Engineer: The target is a cyclic nucleotide-binding domain-containing protein from an unclassified Bernardetia, possibly just one domain of it: MWNPFARKYSSQDKKLMDFLRKMLIFSCLTDEELMVFLPNLYLRNYSKDEIVFFRNDPSQALYMVKSGQIRLDLDVGERFEELGKVTKGEFFGENCLVQGTHRLYNAICCDAVTELYILPLANILEIFEEYPRIKSKIYEMMSQNQQEYIQNIFNAYRDSFGIFELSHSYFKGENKNNHIIE

The starting design is a 66-residue minibinder: MEDLSKLVKSERHYQFYRHLKYLAKRNKDASPEDKYELLESMKNLYKDLPEEEAEALVEYVLEEFQ

A model of the two together, with the target as the first chain:
């Protein structure tokens, strides 16, 4: 563990803090707050077709892509529906921050090599216990991130099926779907 | 086909089985030869499993998704 009383920012620390700050979930943190996370990041290489986690696995870590690509998908009957790809400077698996959750999707390495920074949930919870202000900021940003994810799902669903264009895409009063409500 | 419960002897075996099943299902339209090559190559990620036991799981999944 890094000594939290060492206040110097090395060139590498600055680079990693800049990498983290560009992610929405870390975007509100100060330099000092970001430094608390740095010694808790673990770098691991994944090879093509290697599984990071399966849907319904216990959610135990947050992942950030240093290089390469991760495919997120869902097992729907006998098919897989791709939710999207996570690339350099993006994160996934943040639902670990909601206690007792399981993975919402499968995550698999697409490239010959993908490098992931891993932030174990146990380490995050220790940080939150010591730094309640970091906890508050991260959960606020997590809420915004989840809203963006929900919007993207609705847009993709509408574009694929068309049924959200009129009645379903407008949840005004939650009763606007003519086929369901009327 | 052997009983899956006899092949899955540990949590690690179960992880490997899930991985193989995922890949087989995702590649269901691939040729039998391509599926075999893919699933065999995944043994490299599970070298902590005895070779015979890992191979049995590969064969089981290939048969399951024939």
């Amino acid at each position: 563990m890094w000594n939290p009383f060492a206040r110097k920012y090395s060139s590498q620390d600055k680079k990693l803090m800049d990498f983290l700050r560009k992610m929405l979930i870390f975007s509100c943190l100060t330099d000092e707050e970001l430094m608390v996370f740095l010694p808790n990041l673990y770098l691991r290489n994944y090879s093509k077709d290697e599984i990071v986690f399966f849907r319904n696995d216990p959610s135990q870590a947050l992942y950030m892509v240093k290089s390469g690509q991760i495919r997120l998908d869902l097992d729907v009957g006998e098919r897989f529906e791709e939710l999207g790809k996570v690339t350099k400077g993006e994160f996934f698996g943040e639902n670990c921050l909601v206690q007792g959750t399981h993975r919402l999707y499968n995550a698999i390495c697409c490239d010959a090599v993908t490098e992931l920074y891993i932030l174990p949930l146990a380490n995050i919870l220790e940080i939150f216990e010591e730094y309640p202000r970091i906890k508050s900021k991260i959960y606020e940003m997590m809420s915004q991130n989840q809203q963006e994810y929900i919007q993207n799902i609705f847009n993709a669903y509408r574009d694929s099926f068309g049924i959200f264009e009129l009645s379903h895409s407008y949840f005004k009063g939650e009763n606007k779907n003519n086929h369901i409500i009327e | 086909m052997e009983d899956l419960s006899k092949l899955v002897k540990s949590e690690r075996h179960y992880q490997f089985y899930r991985h193989l099943k995922y890949l087989a299902k995702r590649n269901k339209d691939a040729s039998p030869e391509d599926k075999y090559e893919l699933l065999e190559s995944m043994k490299n990620l599970y070298k902590d499993l005895p070779e015979e036991e890992a191979e049995a799981l590969v064969e089981y999944v290939l048969e399951e998704f024939q």

Analyst: All the structures and binding effects discussed here come from prediction, and none from measurement.

Engineer: With the starting design as the template, the first variant is R18M/L45T. The binder's R18, on helix 1, rests against the target's F54 and forms a salt bridge with D57. Its L45, on helix 2, touches the target's E50.

Analyst: It ranks far lower, with no reliable placement on the target. Methionine cannot form a salt bridge and threonine is shorter than leucine, so either loss could matter.

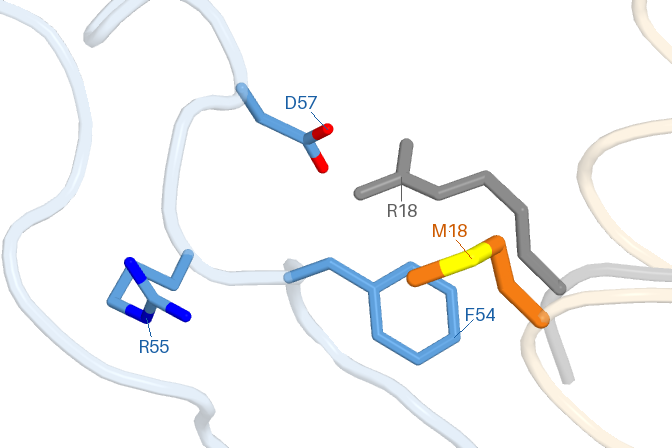
R18M is shown near target F54, R55 and D57, with the old side chain gray, the new one orange and target residues blue. Throughout, dashed lines are the polar contacts of just the one model drawn; the text counts only contacts that most of the models share.

Engineer: What about Y22W/L23V/K25N/L38W? Y22 sits among the target's I51, F54, F80, N106 and I108 and hydrogen-bonds to D73. K25 contacts the target's E78 and F80 and bonds to the G77 backbone. L23 touches target D49, which L38 only grazes.

Analyst: The combination is computed to be strongly unfavorable, and its position is uncertain. Tryptophan is bulkier than tyrosine and lacks its hydroxyl, which may spoil a close fit, though the other replacements could contribute.

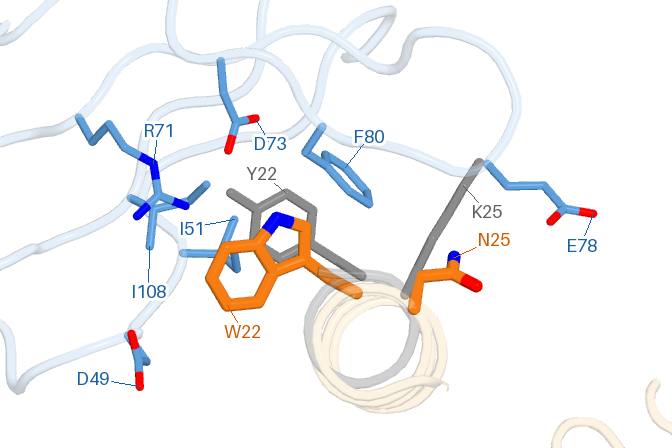
Y22W and K25N appear with target I51, D73, E78 and F80.

Engineer: R18Q/Y22R/L23F/M42L changes the residues facing target D57 and D73, along with L23 and M42, which both lean on target D49.

Analyst: This also ranks much lower, without a dependable binding mode. Arginine could in principle pair with D73, but is probably a poor substitute for a ring among hydrophobic neighbors. Glutamine also gives up the charge facing D57.

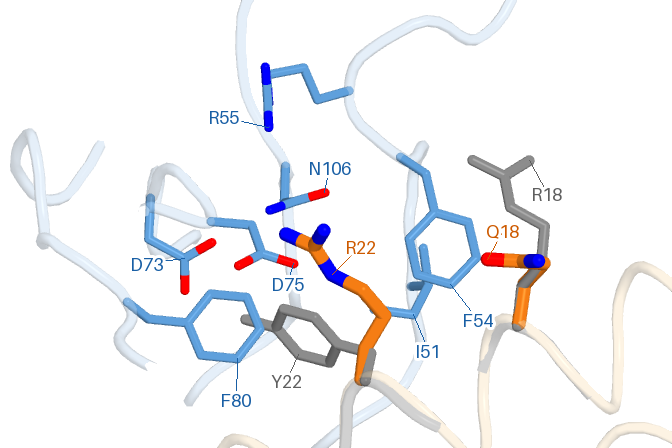
Y22R and R18Q are overlaid on the template's pose near target I51, F54, D73 and F80.

Engineer: And K25R/L38E/M42Q/L45S? K25 reaches the target's G77 loop, while the helix 2 residues lie by its D49 and E50.

Analyst: The ranking drops steeply, and no convincing complex emerges. K25R preserves the charge, so I would suspect helix 2, where hydrophobic side chains turn polar and a glutamate arrives near the acidic D49.

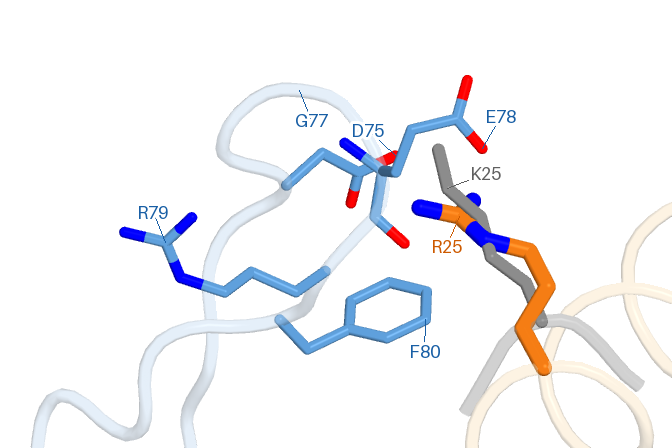
K25R is shown beside target D75, G77, E78 and F80.

Engineer: Y22L/K25Y alters two residues that share the target's F80.

Analyst: The pair is computed to be very unfavorable, with no trustworthy docking. Leucine cannot hydrogen-bond to D73, and tyrosine at 25 removes a positive charge beside an acidic loop. Their effects cannot be separated.

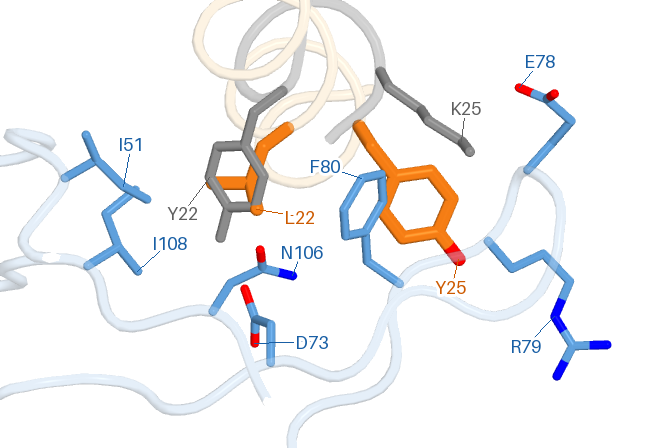
Y22L and K25Y are drawn with target I51, D73, E78 and F80.

Engineer: L38F/L45A is confined to helix 2, where L38 brushes target D49 and L45 meets E50.

Analyst: It ranks far below the template, and the binder finds no clear position. That is a large effect for such modest contacts. Perhaps these leucines also support the binder's own fold.

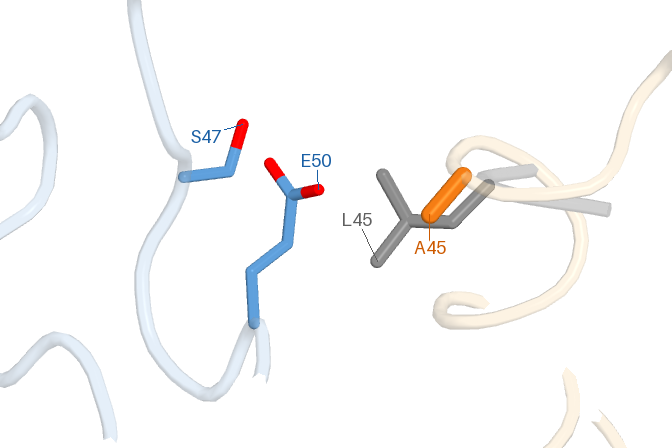
L45A appears next to target S47 and E50.

Engineer: How does K25A/M42L fare? K25 holds the target's G77 backbone and touches E78 and F80, and M42 lies against D49.

Analyst: Much lower, though a complex is still predicted. A25 keeps only F80, and L42 has no stable target contact. Elsewhere, the binder's H19 reaches F54, Y22 bonds to R71, and R26 pairs with D73. These gains apparently cannot make up for the lost reach at 25 and 42.

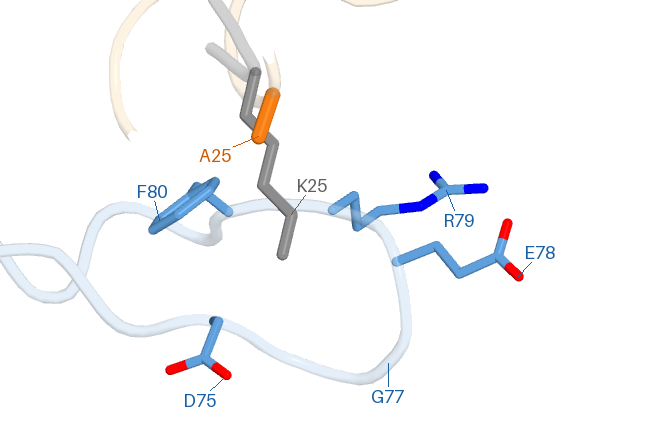
K25A is shown with target G77, E78 and F80.

Engineer: Y22E/L38K puts charges in place of the ring bonded to target D73 and the leucine skimming D49.

Analyst: The result is computed to be highly unfavorable, with the docking unresolved. Glutamate would bring a negative charge into hydrophobic surroundings next to D73, a likely penalty.

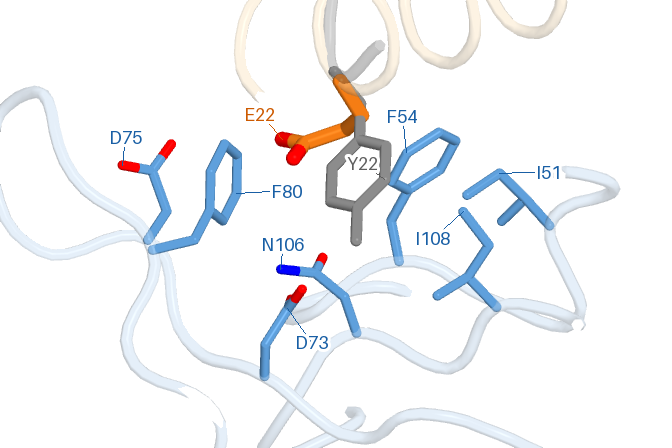
Y22E is overlaid on the template's pose among target I51, F54, D73 and F80.

Engineer: Next is H19V/Y22I/K28R/L45Y. H19 bonds to the target's D49 backbone and touches E50 and I51. K28, in a loop, glances off target E78 and R79. Y22 and L45 face D73 and E50, respectively.

Analyst: It ranks far lower and has no credible placement. Valine and isoleucine have no side-chain hydrogen bonds to offer and suit helices less well, but no single cause can be identified.

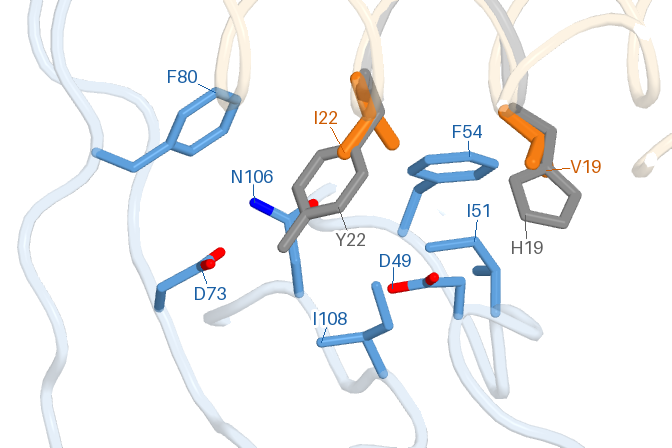
Y22I and H19V are laid onto the template's pose near target D49, I51, D73 and F80.

Engineer: R18W/L45N returns to the arginine on target F54 and D57 and the leucine on E50.

Analyst: Again the variant ranks much lower, its pose in doubt. Tryptophan might cover F54 but cannot replace the salt bridge, and asparagine removes hydrophobic surface from helix 2.

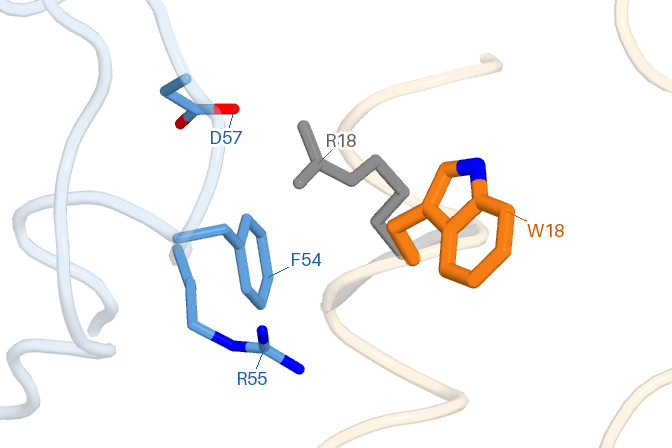
R18W is overlaid on the template's pose beside target F54, R55 and D57.

Engineer: What happens with R18I/Y22D, at the two residues that flank target F54 and bond to D57 and D73?

Analyst: It is computed to be strongly unfavorable, with no settled binding mode. The target's aspartates would both lose their partners, and D73 would face a like charge, which plausibly explains the fall.

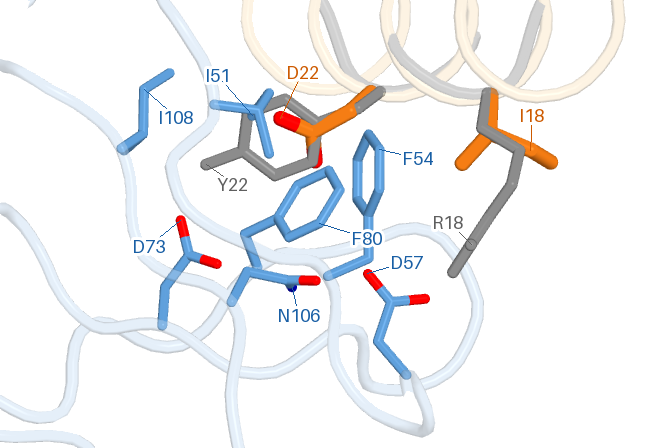
Y22D and R18I are laid onto the template's pose with target F54, D57, D73 and F80.

Engineer: L23M/L38V changes the leucine resting on target D49 and the one only just reaching it.

Analyst: It ranks about level, so the template stays. M23 keeps the D49 contact, V38 has no lasting contact, and the binder's K28 settles against target E78. Both replacements remain hydrophobic, which may be why they are tolerated, and L38's faint contact seems dispensable.

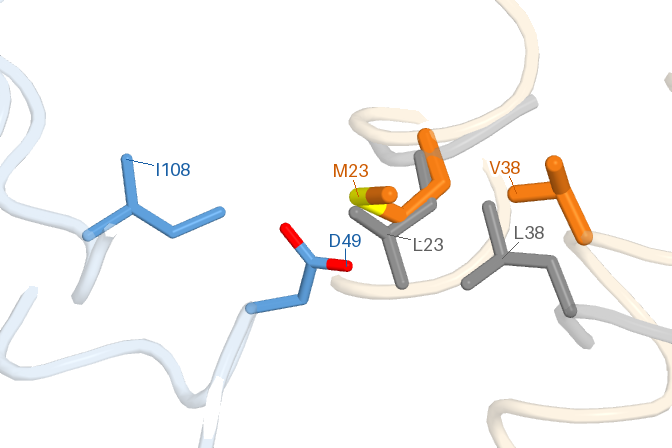
L23M and L38V appear with target D49 and I108.

Engineer: Consider Y14R/H19N/K25R/M42N. Y14 has no regular target contact, H19 and M42 engage target D49, and K25 engages the G77 loop.

Analyst: This one ranks lower. R14 stays off the target, N19 keeps only I51, and N42 hardly reaches D49. R25 retains G77 and F80 and adds a salt bridge to D75, while the binder's R26 pairs with D73. The losses around D49 may outweigh those gains.

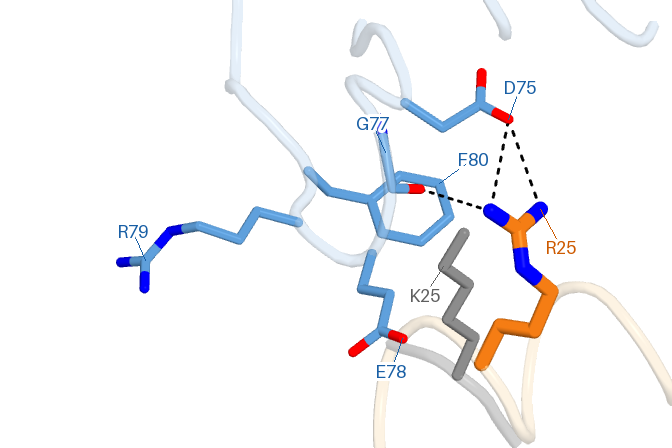
K25R is drawn beside target D75, G77 and F80.

Engineer: Then comes Y22E/K25Q/R26K/L38I. Y22, K25 and R26 all touch target F80, and R26 also lies against target R71, a like charge. L38 is at the fringe of D49.

Analyst: The set is computed to be very unfavorable, and no firm pose appears. Glutamate again faces D73, glutamine removes the charge at 25, and lysine leaves the possible repulsion with R71 in place.

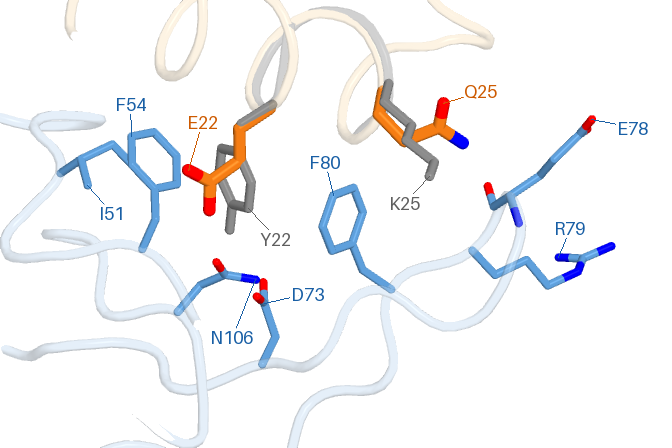
Y22E and K25Q are overlaid on the template's pose near target F54, D73, E78 and F80.

Engineer: What about K25R/R26Y? K25 touches the target's G77, E78 and F80, and R26 its R71 and F80.

Analyst: It ranks higher and becomes the template. R25 forms a salt bridge with D75 and stays on F80. Y26 lies against R71 and F80, and the binder's Y22 gains a hydrogen bond to R71. Tyrosine probably relieves charge repulsion while offering a flat ring to both neighbors. K25R also appeared in lower-ranking variants, so the credit belongs to the pair.

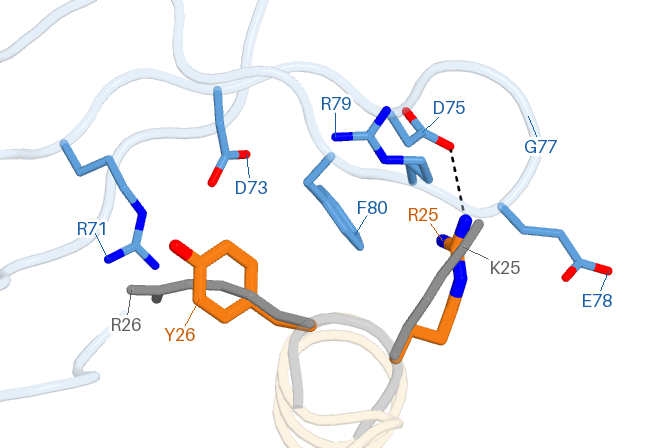
K25R and R26Y are shown with target R71, D73, D75 and F80.

Engineer: On this template comes H19E/Y22N/Y26R/L38I. H19 bonds to the target's D49 backbone, Y22 bonds to R71 and D73, Y26 covers R71 and F80, and L38 grazes D49.

Analyst: It ranks far lower, with no reliable complex. Likely costs include losing both rings, restoring a positive charge beside R71, and placing glutamate near D49 and E50.

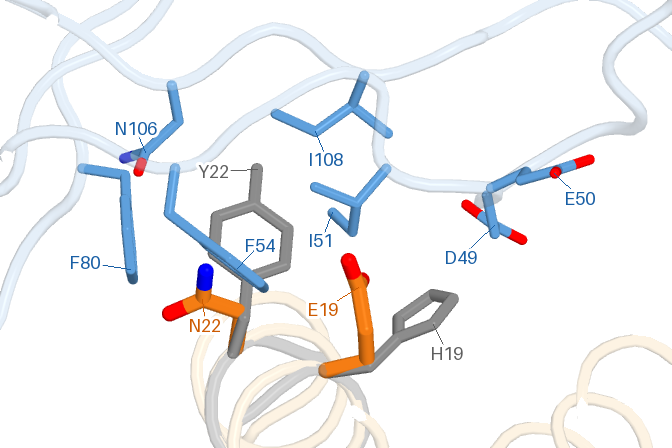
Y22N and H19E are laid onto the template's pose near target D49, E50, I51 and F80.

Engineer: And S5D/S10T/Q15F/H19S? The loop serines and Q15, on helix 1, have no consistent target contact. H19 touches target E50 and I51 and bonds to the D49 backbone.

Analyst: The variant is computed to be favorable and becomes the template. F15 lies against the target's I51 and F54, while S19 only brushes them and loses the backbone bond. D5 and T10 stay off the target, and the binder's L45 adds a contact with S47. Covering more hydrophobic surface with F15 is the likeliest benefit, perhaps helped by the smaller serine, though no replacement is isolated.

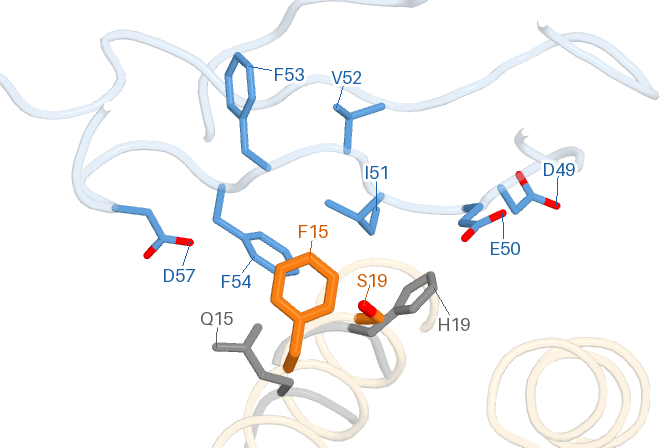
H19S and Q15F appear with target D49, E50, I51 and F54.

Engineer: Which design is best overall?

Analyst: That latest template, which carries S5D/S10T/Q15F/H19S/K25R/R26Y. It ranks far higher than the start and has a confidently predicted interface. Its sequence is: MEDLDKLVKTERHYFFYRSLKYLARYNKDASPEDKYELLESMKNLYKDLPEEEAEALVEYVLEEFQ

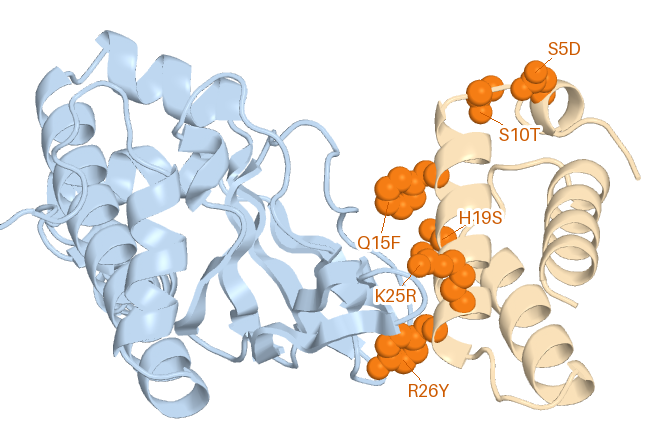
The whole final complex shows the target in pale blue, the binder in pale orange and the side chains that differ from the start as orange spheres.

Engineer: So what does this target want from a binder?

Analyst: The predictions favor a helix carrying aromatic rings and well-placed positive charges. At the center is the binder's Y22, with its ring among the target's I51, F54, F80, N106 and I108 and hydrogen bonds to R71 and D73. Every variant replacing it ranks far lower, though always with other changes present.

On one side, the binder's F15 covers target I51 and F54, and R18 pairs with D57. On the other, R25 reaches target D75, the G77 backbone and F80, while the neutral ring of Y26 meets R71 and F80. Hydrophobic side chains at binder positions 23, 42 and 45 line the target's S47, D49 and E50. Position 19 can be small, at least alongside F15.

The predictions argue against acidic residues facing the target's D49, E50 or D73, and against losing the positive charge at 18 or 25. They also favor keeping M42 and L45, and avoiding a positive charge beside the target's R71.